An antibody Fv against a DUF3284 domain-containing protein from Absicoccus

The binder covered a patch of beta strands and neighboring loops on this Absicoccus DUF3284 domain-containing protein, where exposed hydrophobic side chains sat among glutamines and charged residues. All structures and effects here were computed, with each outcome resting on a prediction of the interface and none on measurement.

Target sequence: MEIQMKLKVSAHDFYTLLIQSLINDIQNVTHHTITEQELLGYRYKKKSTQRKGSMIKVHVKKLLPDQEYLVHFTTSIDKSILHYQLTSIDEKHCLVTYTEEYSRFDQQELPASSLRAQKRRAKKMIKAIEQSIIKNSKSKQ

Starting Fv: VH: QVKLVQSGAEVKKPGASVKVSCKASGYTITKHAFAWVRQAPGQGLEWIGEIIPVVDHTNYAQKFQGRATMTADTSTSTVYMELSSLRSEDTAVYYCARRILGSNSLGVWGQGTTVTVSS VL: DIQMTQSPSSLSASVGDRVTITCQASQDIRKYLNWYQQKPGKAPKLLIYYTSYLHSGVPSRFSGSGSGTDYTFTISSLQPEDIATYYCQQKIGTRSTFGGGTKVEIK

The two are predicted to dock like this:
């Protein structure tokens, strides 16, 4: 599925939050300090909060500052590919093109209702990220 | 497989306007941005501006503010650049070029449109 | 708008030589720099994006580096088919600027 959203935050601020979230996730799971320069190609595993006893393999596939963020999530039964493409509109606005590709290894196709739910969750998540950035910007002032 | 096909050569007089088209064959234009770049005879590349069709947003180089107007027609997968108040210095080959949203580089280029401004 | 100063304006080199072209920006462009090749009578062709990433199908003899205001494009071993004019381009914000170009010829 794919969505496009015009946001009231810069591409730089949105990308910075994505990177901070990725660094925090790695540090919380692995207990290692990691720098942005070490993220590309990084692999780690974490426990699923959705399925007890399941592990999620995370692979950072592409990072292009302020432009592109691509991460693969793999479990024993499925794979998710999360792709952010950020386009500057002006100094305070960006366009986010977000793609999430989901597949099961048993090759069952997903129903159309699952696609609509996936889009709704993605829009809500991206809006929450935008609001978090706006809130943090106001607290610094 | 992406191809940008531009409109044909134009000859114009000073003070006139020219409108160049750029058709993106085989896909919709809502996932891309389109730049216009010109090259005067024997000179380098000059960035004029860009359009982001999905949000109908344009950015122009300072030199072209007020003279260049870029539009997009998503139904025909065509972008346009109009340059007004033409001068002899505007004689150039005009290129359209495409970038994927989330990219700052121009990976696909049209063949160019020669615009000649002469008295 | 950000000024891009490209050097040299032209050069001649022998087949097999290492060729180096530089671009200097009037302010920090944070590696948002692309390199293009243009042969006479043809549209430009993207070679390198984001300072150092090779575009698909571009030979490995082409490379780029730099940061801040100073950027370098290198051909490790010049080939006859590399005769062209090369341009840098910055796109840190919503506006873009090309360098003046470097014409590369074979001695």
């Amino acid at each position: 599925m794919e969505i496009q959203m015009k946001l009231k935050v810069s591409a730089h601020d949105f990308y910075t939050l994505l990177i901070q979230s990725l660094i925090n996730d790695i540090q919380n799971v692995t207990h290692h300090t990691i720098t942005e320069q070490e993220l590309l190609g990084y692999r780690y595993k974490k426990k699923s909060t959705q399925r007890k006893g399941s592990m999620i393999k995370v692979h950072v596939k592409k990072l292009l500052p302020d432009q592109e963020y691509l991460v693969h999530f793999t479990t024993s039964i499925d794979k998710s590919i999360l792709h952010y493409q950020l386009t500057s509109i002006d100094e305070k606005h960006c366009l986010v093109t977000y793609t999430e590709e989901y597949s099961r290894f048993d090759q069952q196709e997903l129903p159309a209702s699952s696609l609509r739910a996936q889009k709704r969750r993605a829009k809500k998540m991206i809006k929450a990220i935008e609001q978090s950035i706006i809130k943090n910007s106001k607290s610094k002032q | 497989q992406v191809k940008l096909v531009q409109s044909g050569a134009e000859v114009k007089k000073p003070g006139a306007s020219v409108k160049v088209s750029c058709k993106a064959s085989g896909y919709t234009i809502t996932k891309h941005a389109f730049a216009w770049v010109r090259q005067a005879p024997g000179q380098g590349l000059e960035w004029i501006g860009e359009i982001i069709p999905v949000v109908d947003h344009t950015n122009y180089a300072q030199k072209f503010q007020g003279r260049a107007t870029m539009t997009a027609d998503t139904s025909t997968s065509t972008v346009y650049m109009e340059l007004s108040s033409l001068r002899s210095e505007d004689t150039a080959v005009y290129y359209c070029a495409r970038r994927i949203l989330g990219s700052n580089s121009l990976g696909v280029w049209g063949q160019g449109t020669t615009v000649t401004v002469s008295s | 708008d950000i000024q891009m100063t490209q050097s040299p304006s032209s050069l001649s080199a022998s087949v097999g030589d290492r060729v180096t072209i530089t671009c200097q920006a009037s302010q920090d462009i944070r590696k948002y720099l692309n390199w293009y090749q243009q042969k006479p009578g043809k549209a430009p062709k993207l070679l390198i994006y984001y300072t150092s990433y090779l575009h698909s199908g571009v030979p490995s003899r082409f490379s780029g580096s730099g940061s801040g205001t100073d950027y370098t494009f290198t051909i490790s071993s010049l080939q006859p088919e590399d005769i062209a004019t090369y341009y840098c381009q910055q796109k840190i914000g919503t506006r873009s600027t090309f360098g003046g170009g470097t014409k590369v010829e074979i001695k």

Numbering runs sequentially along each chain, with no antibody scheme. Binder residues are marked VH or VL, and the rest belong to the target. Each variant was built on and compared with the baseline, the best design up to that point.

The first variant combined VH Arg99Phe and Leu101Pro in CDR-H3. VH Arg99 had grazed Thr87, while VH Leu101 had packed against Thr87 and Leu95 and hydrogen-bonded to Gln85 through its backbone. With these substitutions, predicted affinity held about steady, and the baseline stayed. The proline kept the Gln85 bond but lost the packing, and the phenylalanine found no stable partner. New packing of VH Ile52 on Ile89 may have offset this and the hydrogen bonds lost nearby.

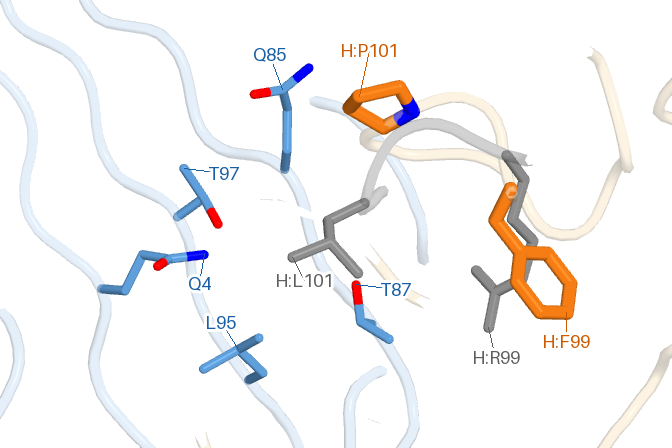
VH Arg99Phe and Leu101Pro near Gln85, Thr87 and Leu95, with old side chains gray, new ones orange and target residues blue. In every panel, a dashed line is a polar contact in that particular model; the text goes by what most predictions agree on, which may be fewer bonds.

Next came VH Lys31Gln with Leu101Phe, replacing a CDR-H1 lysine salt-bridged to Glu2 and the same leucine over Thr87 and Leu95. For this variant, predicted affinity declined. The phenylalanine preserved the leucine's contacts, but the glutamine only brushed Glu2, and VH Thr30 lost its backbone bond to Gln4. The missing charge pair was the likelier cause, though it was not tested alone.

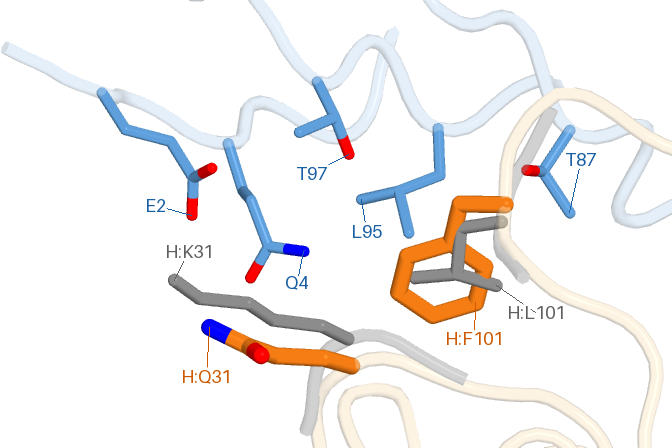
VH Lys31Gln and Leu101Phe near Glu2, Gln4, Thr87 and Leu95.

VH Gly102Leu added a side chain where the CDR-H3 backbone had hydrogen-bonded to Thr87. Honestly, this one looked like a big step backward in the prediction. No reliable binding pose emerged. Glycine lets a loop turn tightly and lie close to a strand, so leucine probably did not fit.

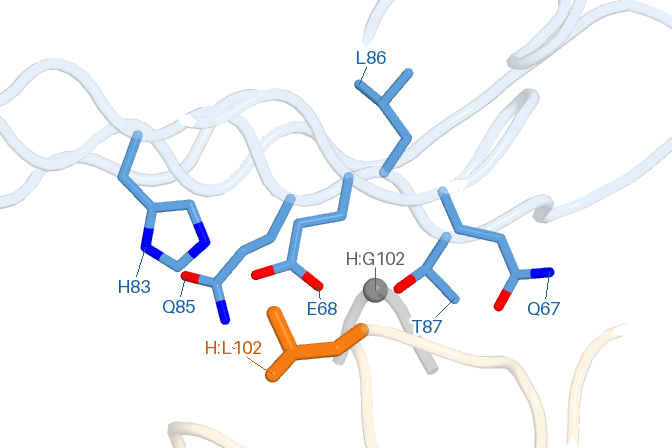
VH Gly102Leu near Gln67, Gln85 and Thr87.

VH Ile52Met changed a CDR-H2 residue that had lightly touched Thr87, Ser88 and Leu95. With it in place, the modelled binder plausibly bound less well. Methionine packed on Thr87 and Ile89, but VH Leu101 lost its packing on Thr87 and VH Asn104 its packing on Gln67. The longer side chain may have gained its contacts at the expense of CDR-H3.

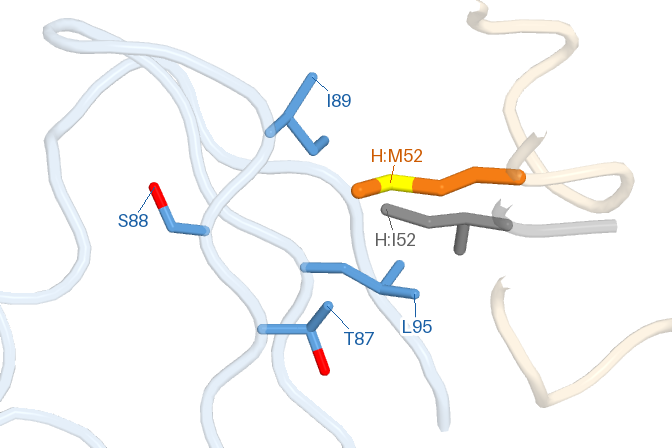
VH Ile52Met near Thr87, Ser88, Ile89 and Leu95.

VL Tyr50Lys replaced a CDR-L2 ring that had rested on Leu64 and Pro65. Predicted affinity fell sharply, and the complex could not be modelled with confidence. A flexible, charged lysine was presumably a poor substitute for a flat ring on that nonpolar patch.

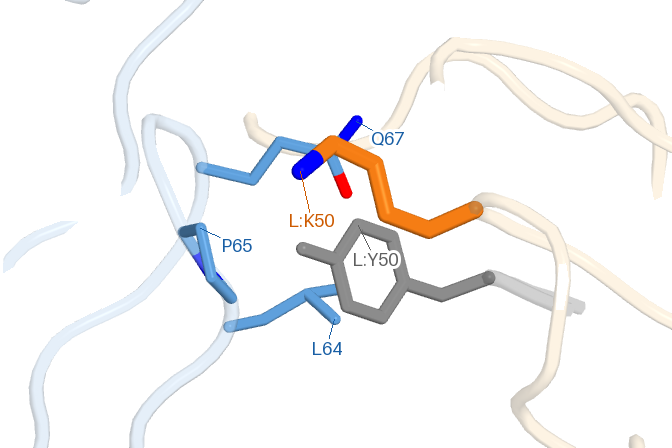
VL Tyr50Lys near Leu64, Pro65 and Gln67.

VH Ser103Asp, VL Arg30Tyr and VL Thr94Leu came together. The serine had skimmed Gln67, the arginine had bonded to His12 and formed a salt bridge with Asp66, and the threonine had packed along Ser88, Ile89 and Asp90. Computed affinity declined steeply, leaving no trustworthy pose. Removing a positive charge and adding a negative one near Asp66 could explain it, but the effects could not be separated.

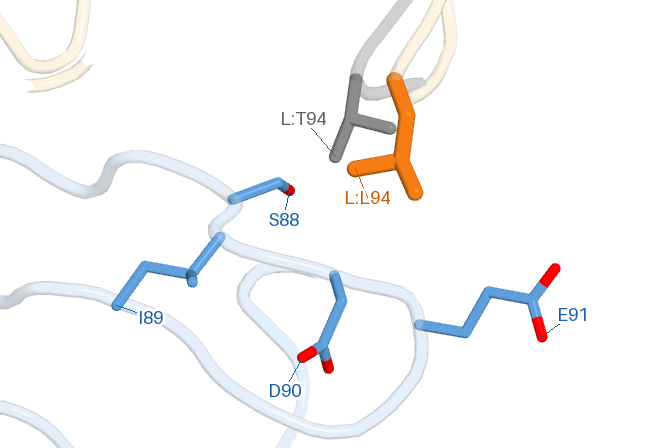
VL Thr94Leu near Ser88, Ile89 and Asp90.

Another variant joined VH Val54Ser, VL Arg30Gln and VL Tyr49Trp. Besides the arginine paired with Asp66, it changed a valine just reaching Gln4 and Leu95 and a framework tyrosine just reaching Lys62 and Leu64. It looked like a major setback in the model, with no settled pose. Losing the Asp66 salt bridge was again a suspect, as was crowding by tryptophan.

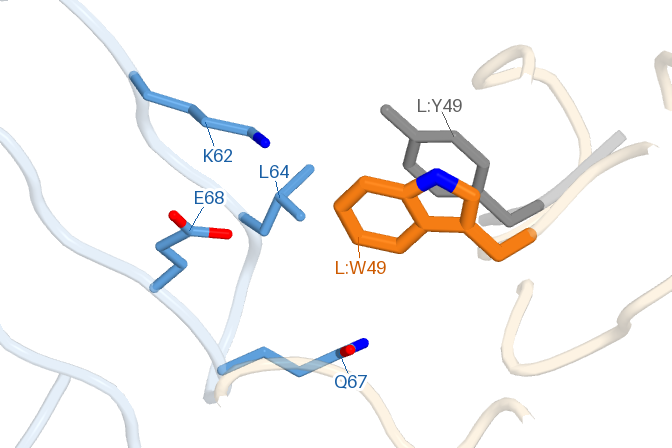
VL Tyr49Trp near Lys62 and Leu64.

VH His57Phe, VH Gly102Asn and VL Tyr50Gln altered a histidine that had packed on Ile89 and bonded to its backbone, the glycine beside Thr87, and the ring on Leu64 and Pro65. The binder was predicted to bind far worse, and its placement was uncertain. Phenylalanine could not make the histidine's side-chain hydrogen bond, and the other positions had already proved sensitive, so any of the three might have been responsible.

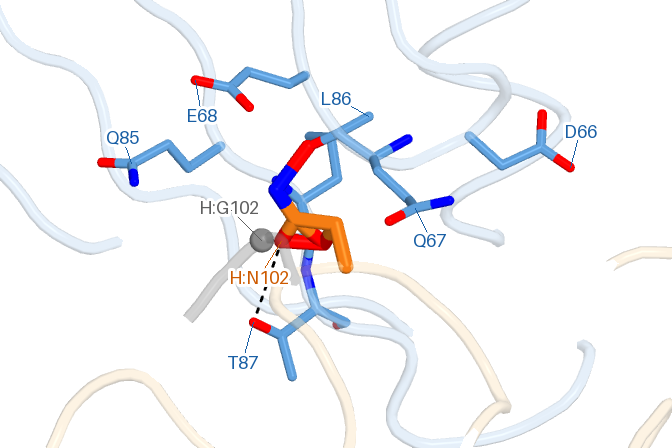
VH Gly102Asn near Gln67, Gln85 and Thr87.

VH Asn59Phe and Asn104Leu replaced one asparagine at the fringe of Ile89 and another that had packed on Gln67 and bonded to it through the backbone. Predicted affinity dropped a long way. Yet the phenylalanine packed on Ile89 and the leucine kept the Gln67 interactions, so the contacts did not explain the result.

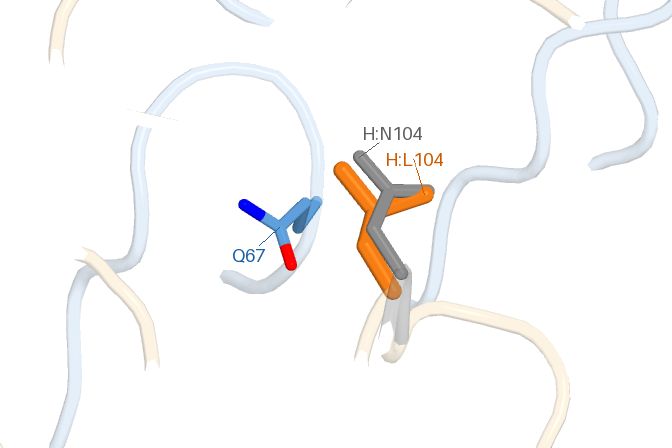
VH Asn104Leu near Gln67.

VH Leu101Thr was paired with VL Tyr32Ile. The leucine had covered Thr87 and Leu95, while the CDR-L1 tyrosine had packed on Asp66 and Gln67 and hydrogen-bonded to Asp66 and the Pro65 backbone. Modelled affinity declined. Threonine packed only on Gln85, isoleucine made no lasting contact, and backbone bonds to Gln4 and Thr87 disappeared. Both replacements probably offered too little reach, and isoleucine had no side-chain donor.

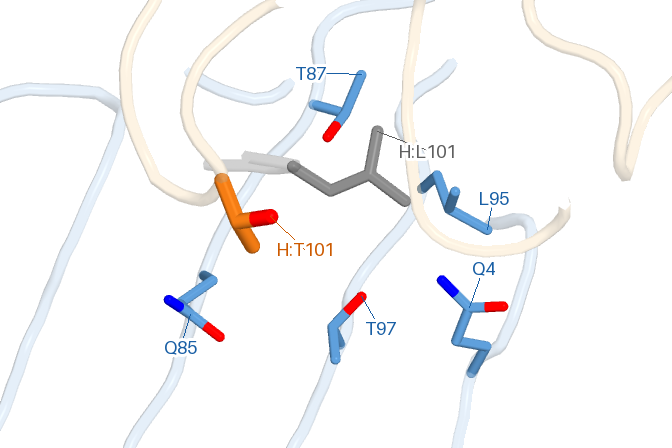
VH Leu101Thr near Gln85, Thr87 and Leu95.

VL Tyr32Arg and Gly93Phe changed that same tyrosine at Pro65 and Asp66, along with a CDR-L3 glycine that had no stable contact. This pair looked like an improvement in the prediction and became the baseline. Arginine kept the Pro65 backbone bond and formed a salt bridge with Asp66, while phenylalanine lay against Ser88, Asp90 and Glu91. VL Tyr49 also bonded to Lys62, and VL Tyr50 took over packing on Gln67 as VH Asn104 let go. Better charge pairing and added coverage may both have helped.

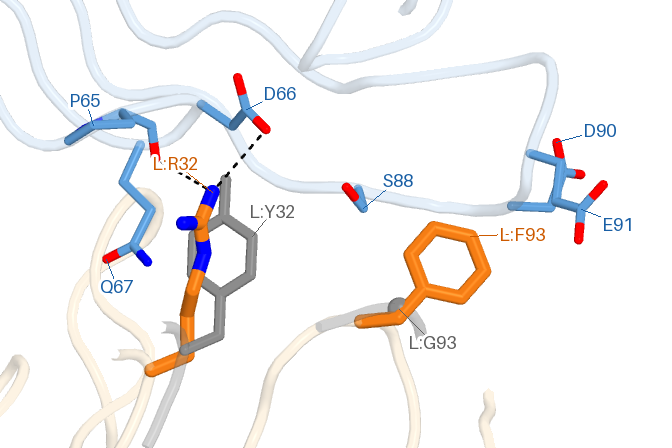
VL Tyr32Arg and Gly93Phe near Pro65, Asp66, Ser88, Asp90 and Glu91.

On that baseline, VH Val54Asp, VH Asn59Tyr and VL Arg32Lys altered the light contacts with Gln4, Leu95 and Ile89, plus the new arginine at Pro65 and Asp66. The variant was expected to bind much worse, and no convincing pose remained. Aspartate beside Leu95 may have been costly, or lysine may have lacked arginine's hydrogen-bonding geometry. An aromatic residue at VH 59 had also featured in an earlier large loss.

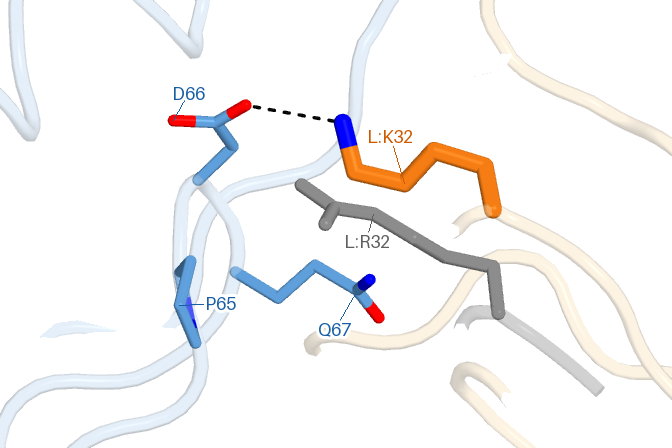
VL Arg32Lys near Pro65, Asp66 and Gln67.

VH Ala33Pro changed a CDR-H1 residue with no consistent target contact. Predicted affinity rose, and the proline was carried forward. It only grazed Thr87, but its neighbors rearranged: VH Ile52 packed on Ile89, VH Leu101 traded Thr87 packing for Gln85, and VH Lys31 took over the Gln4 bond from VH Thr30. VH Gly102 lost its bond to Thr87. The benefit was probably indirect, perhaps from a stiffer loop.

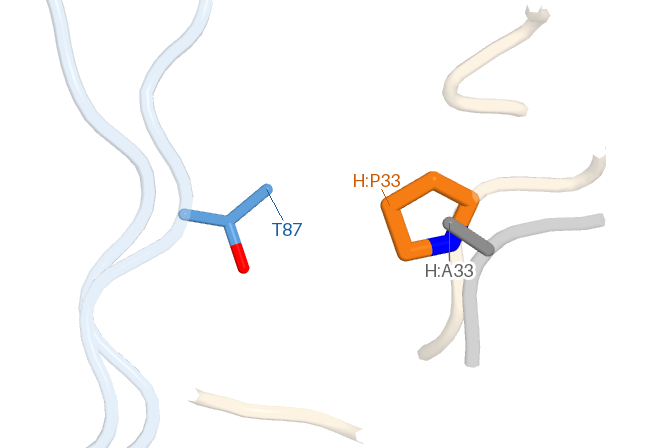
VH Ala33Pro near Thr87.

VH Thr28Asn, VL Ile92Met and VL Thr94Val changed two residues without regular contacts and a threonine that by then packed only on Asp90. Computed affinity improved, and all three were kept. Valine packed on Ser88, and VL Phe93 re-established its contacts with Ser88, Asp90 and Glu91, while VH Lys31 lost some packing on Glu2. The asparagine and methionine remained uninvolved. CDR-L3 may have seated better, though no single substitution could be credited.

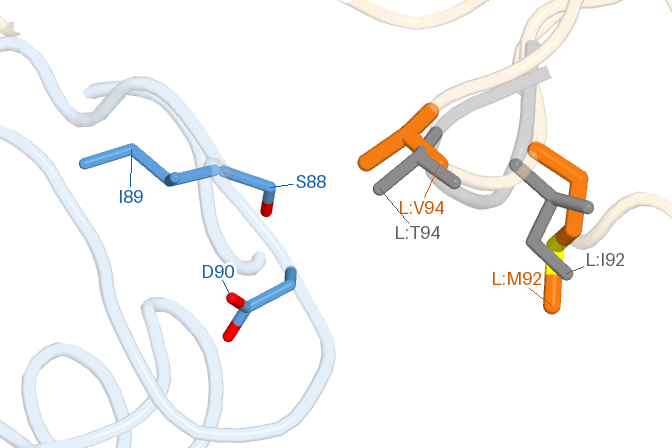
VL Ile92Met and Thr94Val near Ser88, Ile89 and Asp90.

That last variant was the best overall, with a confidently modelled interface and predicted binding far better than the start. It carried VH Thr28Asn and Ala33Pro, and VL Tyr32Arg, Ile92Met, Gly93Phe and Thr94Val.

Final Fv: VH: QVKLVQSGAEVKKPGASVKVSCKASGYNITKHPFAWVRQAPGQGLEWIGEIIPVVDHTNYAQKFQGRATMTADTSTSTVYMELSSLRSEDTAVYYCARRILGSNSLGVWGQGTTVTVSS VL: DIQMTQSPSSLSASVGDRVTITCQASQDIRKRLNWYQQKPGKAPKLLIYYTSYLHSGVPSRFSGSGSGTDYTFTISSLQPEDIATYYCQQKMFVRSTFGGGTKVEIK

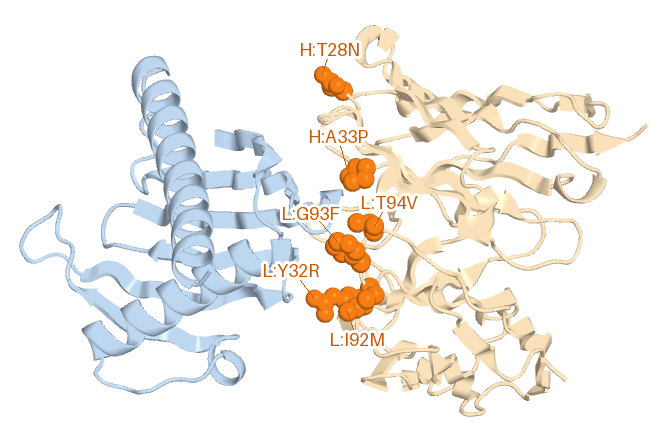
The final complex, with the target pale blue, the binder pale orange and side chains that differ from the start as orange spheres.

The predictions favored positive charges facing the target's acids, with VH Lys31 at Glu2 and arginines at VL 30 and 32 against Asp66. They favored aromatic cover from VL Tyr49, Tyr50 and Tyr53 across Lys62, Leu64 and Pro65, and VL Phe93 with a compact Val94 around the Ser88 to Glu91 stretch. Ile89 and Leu95 suited the branched hydrophobic residues VH Ile52, Val54 and Val55, with VH His57 bonding to the Ile89 backbone. VH Leu101 held Gln85, and proline was preferred to alanine at VH 33.

The clearest things to avoid were bulk at VH Gly102, lysine in place of VL Tyr50, and methionine at VH 52. Removing the salt bridges, making VH 54 polar or putting a ring at VH 59 also went with weaker predicted binding, although only in combination with other substitutions.